# Point mutations in a minibinder against a Rhodobacterales BLUF domain protein

Target, a BLUF domain-containing protein from Rhodobacterales: MNGEVKYLLKHLIYSSRPFGFDQNILNGIMITSVNNNKRDQITGALICRSDLYLQYLEGPTESIDETFNKIKHDDRHVEIKVLKEGVHAQRLFPKWAMRDDPVRSWMWSREEVDSGALNSISSSDALNIFKRHSKILLST

Starting design, a 79-residue minibinder: SNMTKEEQIKNLKKALKAHNEFEKEVIEDIKDIKKKIEEAEDNPGDKEFHEEILEDYKDRLKTNKKDKKKIIKDLKELQ

Predicted complex (target, then binder):
């Protein structure tokens, strides 16, 4: 008997900026995140660039809260901003412990991020980024 | 159990609200997907892509309706 048995999933979208970017360290982080997410019943997607992390997480409330607490205390990124947090009826990424997505033309340029595009994003716009991404996954 | 009957009822009501909101979202998404299928008349690859999304979203709507029935049943049993 738990919160997730009550038909609810927590979702969380955050952005951050890499600090001390090293591609080999980032690859190791991705492998570890996939393993931990599988264990914790977390699914989602990560957009990872040298100048931006943007991540969608969904799963049981306690698992999401614990995982995000670790993310907030990870010193490999800074300027962490929660873009959306809430509950949802179904997973957007039911088959992916963490979907890795390359940079897409519909994303902000580096110049736009540097000039503060993320400061003006609404929570609905942030969700729509990942809803669009989830639809692309069906083509594969 | 760590959860009181009142807390269980509160969580089930919250779940029903979330499923109602998801239903509205999916219905609107289905409308948009159908429009994209019509717009892709001259592009069979793009049309097939959106048709696959449509089938997934129809299944999501069906699952959501099934889950709402279970939530309503569980609420009746506690109330």
């Amino acid at each position: 008997m738990n919160g997730e048995v009550k038909y609810l999933l927590k979702h969380l979208i955050y952005s951050s900026r890499p600090f001390g970017f090293d591609q080999n360290i980032l690859n190791g982080i991705m492998i570890t995140s996939v393993n931990n997410n599988k264990r914790d019943q977390i699914t989602g997607a990560l957009i990872c660039r040298s100048d931006l992390y943007l991540q969608y997480l969904e799963g049981p409330t306690e698992s999401i809260d614990e995982t995000f607490n670790k993310i907030k205390h990870d010193d490999r990124h800074v300027e962490i901003k929660v873009l959306k947090e809430g509950v949802h009826a179904q997973r957007l990424f039911p088959k992916w412990a963490m979907r890795d997505d390359p940079v897409r033309s519909w994303m902000w340029s580096r110049e736009e991020v540097d000039s503060g595009a993320l400061n003006s994003i609404s929570s609905s716009d942030a969700l729509n980024i990942f809803k669009r991404h989830s639809k692309i996954l069906l083509s594969t | 159990s760590n959860m009181t009957k009142e807390e269980q009822i509160k969580n089930l009501k919250k779940a029903l609200k979330a499923h109602n909101e998801f239903e509205k979202e999916v219905i609107e998404d289905i409308k948009d997907i159908k429009k994209k299928i019509e717009e892709a008349e001259d592009n069979p690859g793009d049309k097939e892509f959106h048709e696959e999304i449509l089938e997934d979203y129809k299944d999501r709507l069906k699952t959501n309706k099934k889950d709402k029935k279970k939530i309503i049943k569980d609420l009746k049993e506690l109330q």

The site has three parts: the target's N-terminal loop around Tyr7 and Leu8, a strand and loop from Val87 to Pro94, and a C-terminal helix bearing Lys131, Lys135, Leu138 and Ser139. The binder lays two helices across them. All structures here are computed, and each outcome reflects a predicted interface score, not a measured affinity.

## Mutant 1: Ile71→Glu

Ile71→Glu, in binder helix 2, is inferior to the starting design by the score. Glutamate still lies against target Tyr7, as isoleucine does, but binder Lys14 loses contact with target Val87. A carboxylate is probably a poorer neighbour for the aromatic ring than a hydrocarbon side chain.

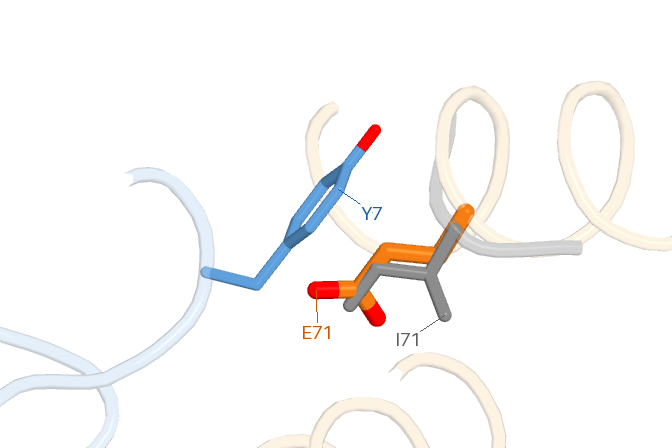
Ile71→Glu beside target Tyr7, with the old side chain in gray, the new one in orange and target residues in blue. In every panel, a dashed line is a polar contact in that particular model; the text goes by what most predictions agree on, which may be fewer bonds.

## Mutant 2: Phe49→Leu

With Phe49→Leu in helix 2, the score is essentially unchanged, and phenylalanine stays. Either side chain rests on target Ser139, which suggests that this contact can be made by a sizeable nonpolar group with or without a ring.

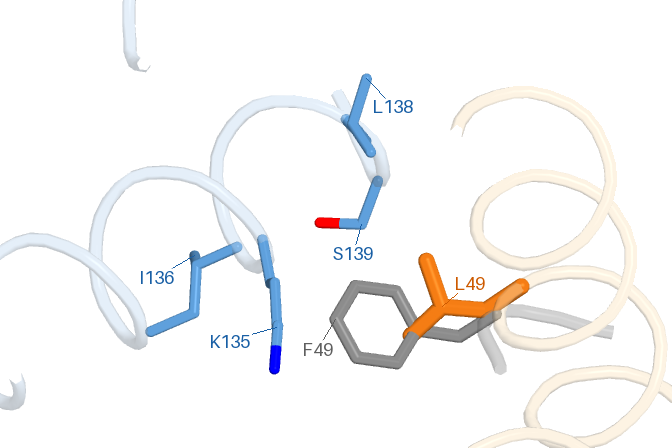
Phe49→Leu with target Lys135, Ile136, Leu138 and Ser139.

## Mutant 3: Tyr57→Trp

The score rates Tyr57→Trp, also in helix 2, inferior to the starting design. Both rings lie against target Lys135, whose long aliphatic stem suits an aromatic partner. The bulkier indole may fit less well, although the contacts themselves show no cause.

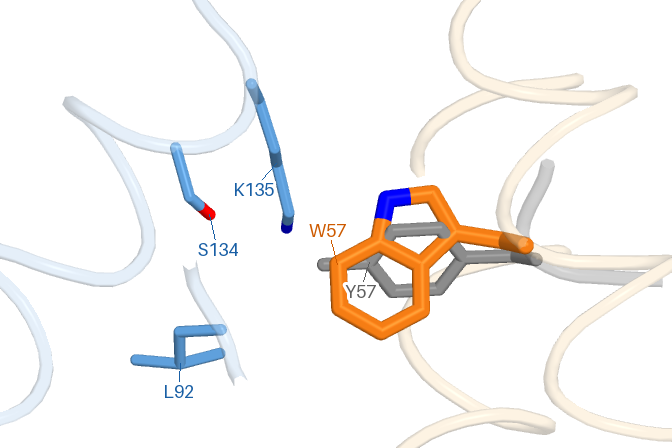
Tyr57→Trp near target Leu92, Ser134 and Lys135.

## Mutant 4: Gln8→Arg

Gln8→Arg, early in helix 1, scores level with the starting design and is not kept. Glutamine has no consistent partner on the target, whereas arginine forms a salt bridge with target Glu4. Meanwhile, target Tyr7 loses its contact with binder Leu12 and its hydrogen bond with binder Asp74. These losses may offset the new ion pair, or the pair may simply be worth little.

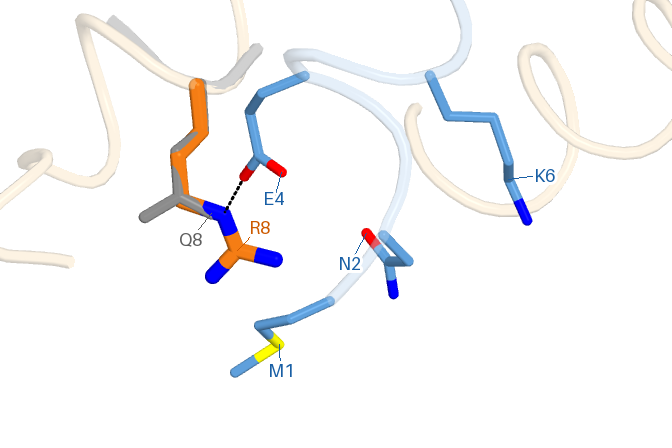
Gln8→Arg near target Met1, Asn2, Glu4 and Lys6.

## Mutant 5: Tyr57→Glu

Tyr57→Glu is far inferior by the score. Tyrosine leans on target Lys135, and glutamate might seem a natural partner for that lysine, yet the mutant cannot be placed reliably on the target. Together with the tryptophan result, this suggests that a ring of about tyrosine's size matters more here than an opposite charge.

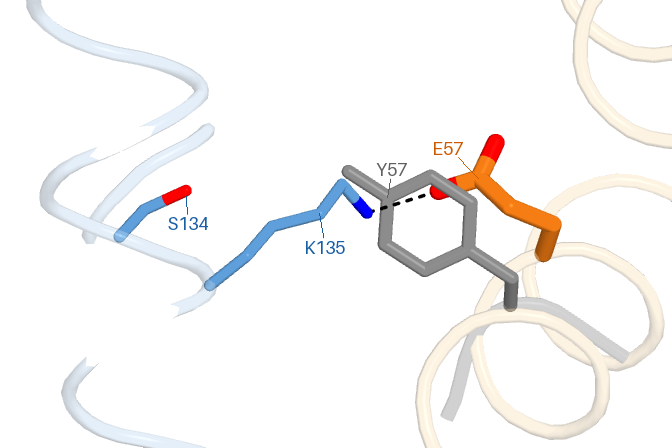
Tyr57→Glu with target Ser134 and Lys135.

## Mutant 6: Glu52→Ala

Glu52→Ala, in helix 2, is superior by the score and becomes the best design so far. Glutamate only grazes target Leu138 and Ser139, and alanine makes no lasting contact, so no new interaction at this position explains the gain. Plausibly it helps to remove an unpaired charge from beside a nonpolar residue, and alanine also favors helix formation. Subsequent mutants carry Ala52.

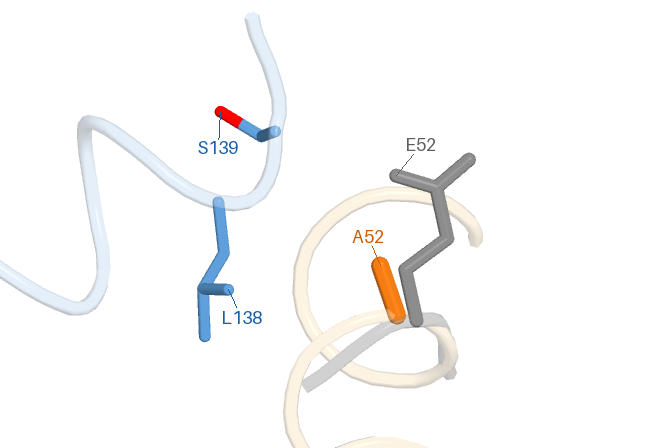
Glu52→Ala beside target Leu138 and Ser139.

## Mutant 7: Asn11→Tyr

Asn11→Tyr, in helix 1, ties with the best design so far, and asparagine is retained. Asparagine just brushes target Leu8. Tyrosine packs against that leucine and hydrogen-bonds to the backbone of target Tyr7 and Leu8. The extra contacts bring no evident benefit, perhaps because bonds to an exposed loop largely replace bonds to water.

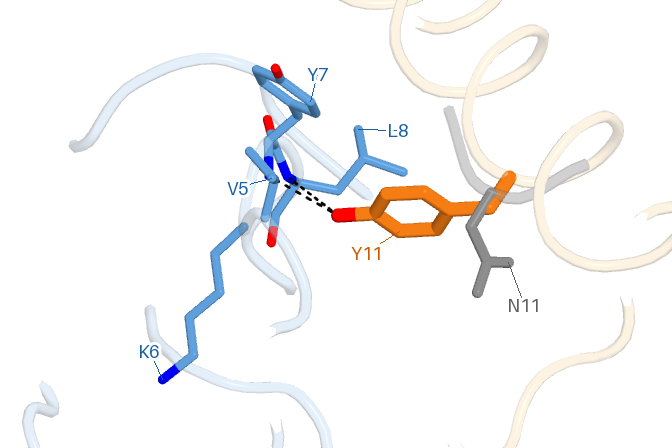
Asn11→Tyr along target Val5, Lys6, Tyr7 and Leu8.

## Mutant 8: His19→Ile

By the score, His19→Ile in helix 1 is far inferior to the best design so far. Histidine touches both target Tyr7 and Ala89, linking two parts of the site, and with isoleucine the predicted binding arrangement becomes uncertain. A branched aliphatic group apparently cannot stand in for the flat, polar imidazole, though one substitution cannot separate shape from polarity.

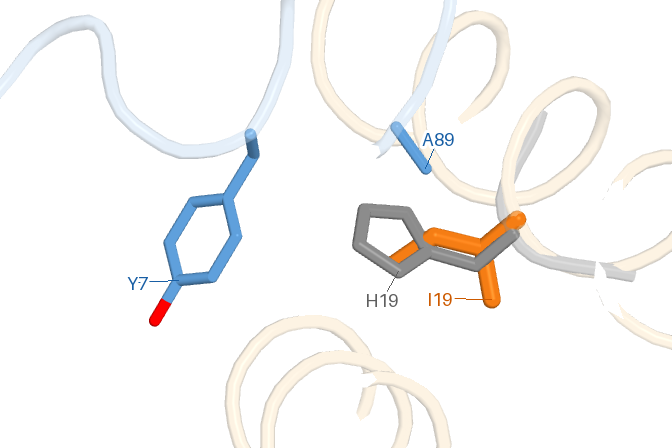
His19→Ile with target Tyr7 and Ala89.

## Mutant 9: Ile53→Met

Ile53→Met, in helix 2, proves far inferior by the score. Isoleucine sits against target Lys135. Methionine keeps that contact and extends to target Leu138, but binder Phe49, one turn away, loses its contact with target Ile136. The longer, more flexible chain may disturb how the two proteins' helices meet.

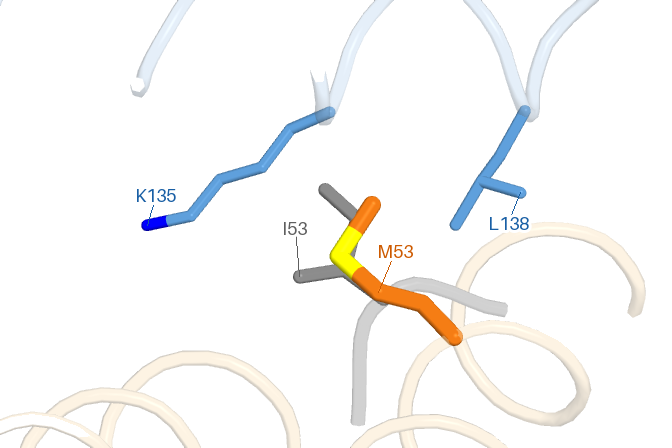
Ile53→Met against target Lys135 and Leu138.

## Mutant 10: Arg60→His

Replacing Arg60 of helix 2 with histidine gives a mutant that is far inferior by the score. Arginine packs against target Gln90, hydrogen-bonds to it, and also bonds to the backbone of target Arg91 and Leu92. The mutant yields no dependable model of the complex. Histidine probably lacks both the reach and the multiple donors that let a guanidinium group hold this loop.

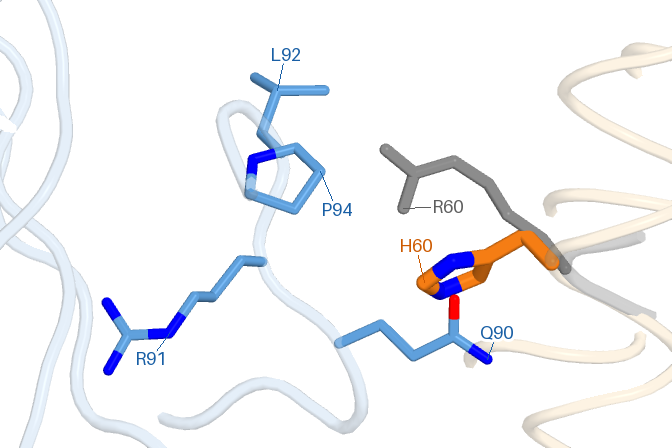
Arg60→His, laid onto the earlier design's pose, with target Gln90, Arg91, Leu92 and Pro94.

## Mutant 11: Phe22→Lys

Phe22→Lys, in helix 1, scores as far inferior to the best design so far. The phenyl ring covers target Ala89 and Gln90, whereas the lysine mutant has no well-defined position on the target. A flexible, charged chain is presumably a poor substitute for a broad, flat surface against this loop.

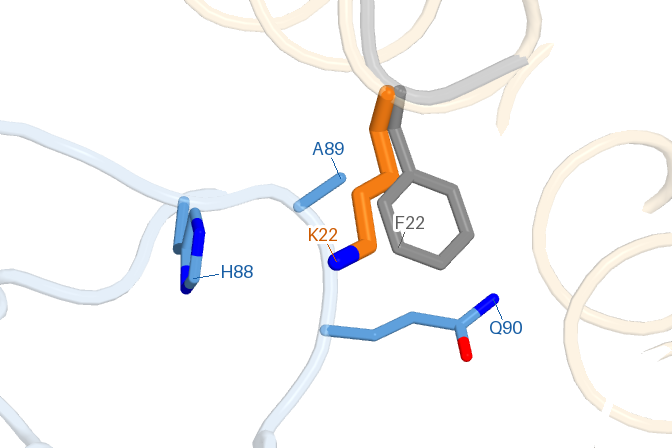
Phe22→Lys, laid onto the earlier design's pose, with target His88, Ala89 and Gln90.

## Mutant 12: Arg60→Tyr

Arg60→Tyr is far inferior by the score. Arginine's hydrogen bonds to the target loop from Gln90 to Leu92 again give way to an uncertain complex. Tyrosine is longer than histidine but offers only one hydroxyl. The two results suggest that this position needs arginine's array of donors, and perhaps its charge, more than it needs bulk.

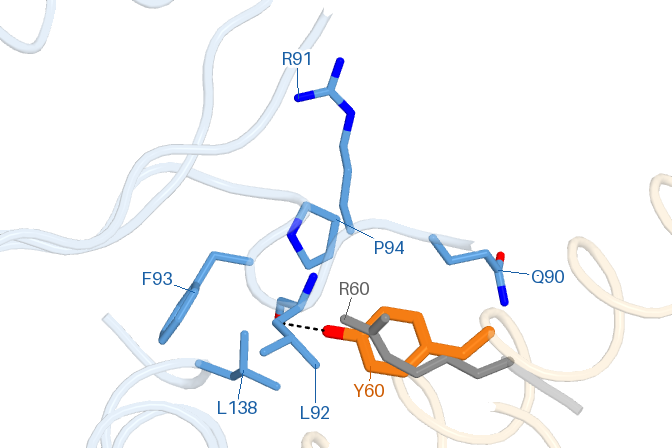
Arg60→Tyr near target residues Gln90 to Pro94 and Leu138.

## Mutant 13: Ile53→Tyr

The score places Ile53→Tyr as inferior to the best design so far. Like methionine, tyrosine adds target Leu138 to the existing contact with Lys135. Both longer side chains touch more and fare worse, so compact isoleucine seems the better fit. Size alone is not the explanation, since the larger tyrosine costs less than methionine.

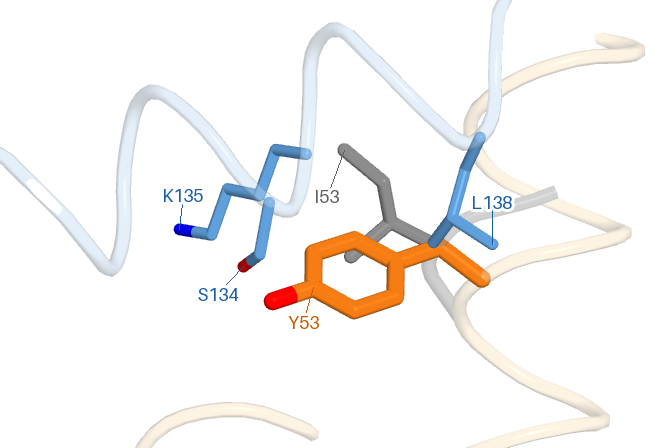
Ile53→Tyr with target Ser134, Lys135 and Leu138.

## Mutant 14: Phe22→Tyr

Phe22→Tyr leaves the score about where it was and is not adopted. The ring still covers target Ala89 and Gln90. Elsewhere, binder Asp29 gains a salt bridge with target Lys131 and binder Thr63 meets Gln90, while binder Arg60 loses one hydrogen bond to Gln90. Set beside the lysine mutant, this points to the aromatic ring as the useful feature.

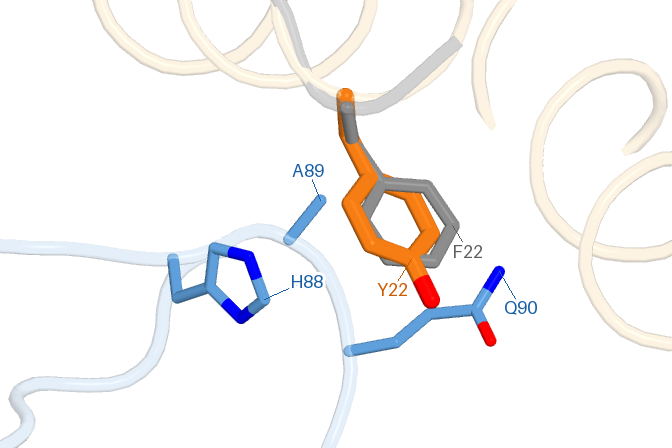
Phe22→Tyr over target His88, Ala89 and Gln90.

## Mutant 15: Gln8→Asn

Gln8→Asn is comparable by the score to the best design so far, which keeps its glutamine. In that design Gln8 touches target Met1, and the shorter asparagine finds no regular partner. A contact with the very tip of the target chain appears dispensable.

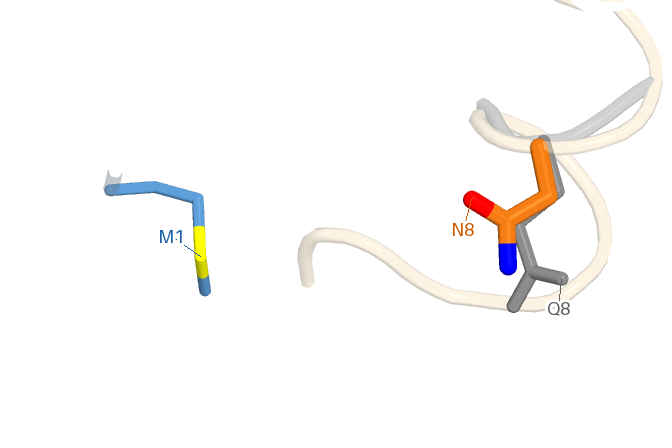
Gln8→Asn near target Met1.

## Mutant 16: Lys14→Leu

For Lys14→Leu, in helix 1, the score shows no clear difference, so lysine remains. Lysine lies across target Leu8 and Val87, while leucine touches only Leu8. The lysine's hydrocarbon stem may already supply the nonpolar surface needed here, and its charge seems inessential.

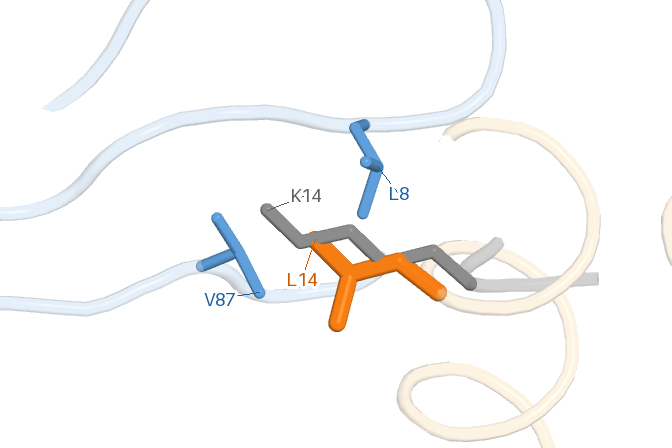
Lys14→Leu with target Leu8 and Val87.

## Mutant 17: Ala18→Val

Ala18→Val, in helix 1, is superior by the score and joins Ala52 in the best design so far. Alanine scarcely reaches target Leu8 and Ala89, whereas valine packs against both and against His88. Its two additional methyl groups probably fill a gap between the N-terminal loop and the neighbouring strand. Binder Asp74 also gains a salt bridge with target Lys6, and binder Lys14 loses contact with Val87.

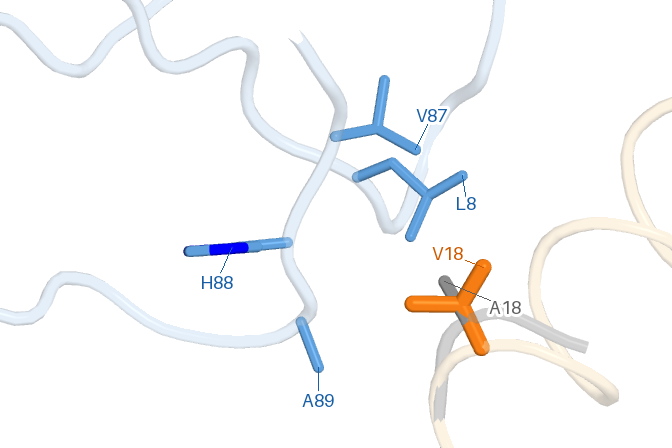
Ala18→Val among target Leu8, Val87, His88 and Ala89.

## Mutant 18: Gln8→Arg

Made in the design carrying Val18 and Ala52, Gln8→Arg is neither superior nor inferior by the score and is set aside. Neither residue holds a persistent target contact, and the earlier salt bridge with target Glu4 does not recur. Position 8 thus looks peripheral to the interface.

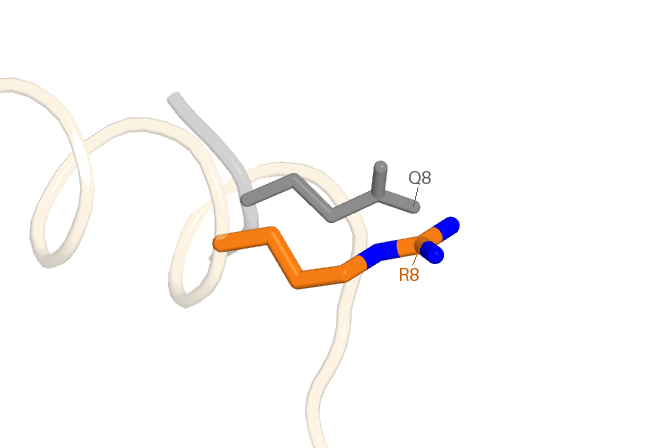
Gln8→Arg, with no target residue close enough to be drawn.

## Mutant 19: Phe22→Tyr

On the same background, Phe22→Tyr scores on a par with the best design so far, and phenylalanine is kept. Both rings rest on target Ala89 and Gln90. Once more, binder Asp29 pairs with target Lys131 while binder Arg60 gives up a hydrogen bond to Gln90. The hydroxyl seems to be tolerated without offering a net advantage.

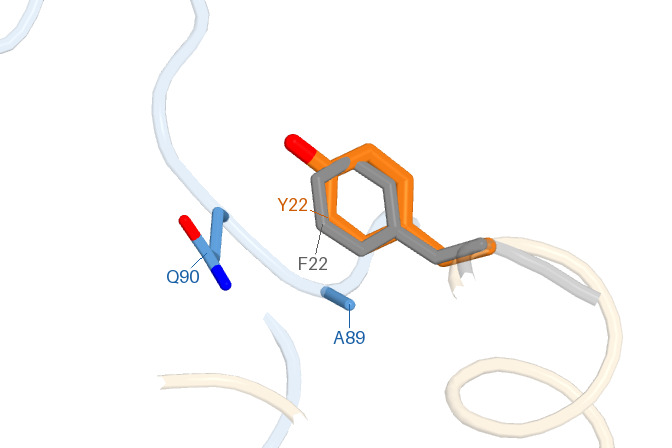
Phe22→Tyr over target Ala89 and Gln90.

## The final design

The best design overall combines Glu52→Ala with Ala18→Val. It is far superior to the starting design by the score, and its interface is predicted with confidence.

Final sequence: SNMTKEEQIKNLKKALKVHNEFEKEVIEDIKDIKKKIEEAEDNPGDKEFHEAILEDYKDRLKTNKKDKKKIIKDLKELQ

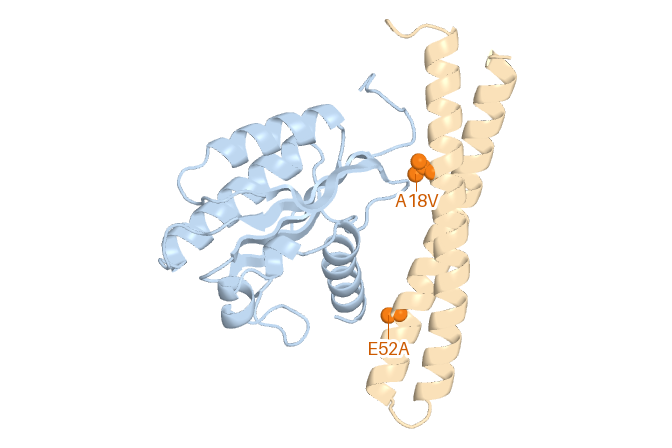
The final complex, with the target in pale blue, the binder in pale orange and the side chains that differ from the start as orange spheres.

## What this target wants from a binder

At the target loop from Ala89 to Leu92, the predictions favor arginine at binder position 60 for hydrogen bonding and an aromatic ring, phenylalanine or tyrosine, at 22. Where this segment meets the N-terminal loop, they favor histidine at 19 and a small branched hydrophobe, valine, at 18. Beside target Tyr7, nonpolar isoleucine is preferred at 71. Binder Leu12, Lys70 and Asp74 also contact that tyrosine, but their roles are untested by mutation.

Along the target's C-terminal helix, the predictions favor compact isoleucine at binder position 53, phenylalanine or leucine at 49, and alanine over glutamate at 52. Tyrosine outperforms both alternatives at 57, although it is not among the final model's steady contacts. Positions 8, 11 and 14 accept the substitutions tried without clear gain.

The changes to avoid, according to the predictions, are glutamate at 52, 57 or 71, lysine at 22, isoleucine at 19, histidine or tyrosine at 60, and longer or bulkier side chains at 53 and 57. An added contact is no guarantee of a better design: the computed gains come from closer nonpolar packing at 18 and from trimming a marginal charged side chain at 52.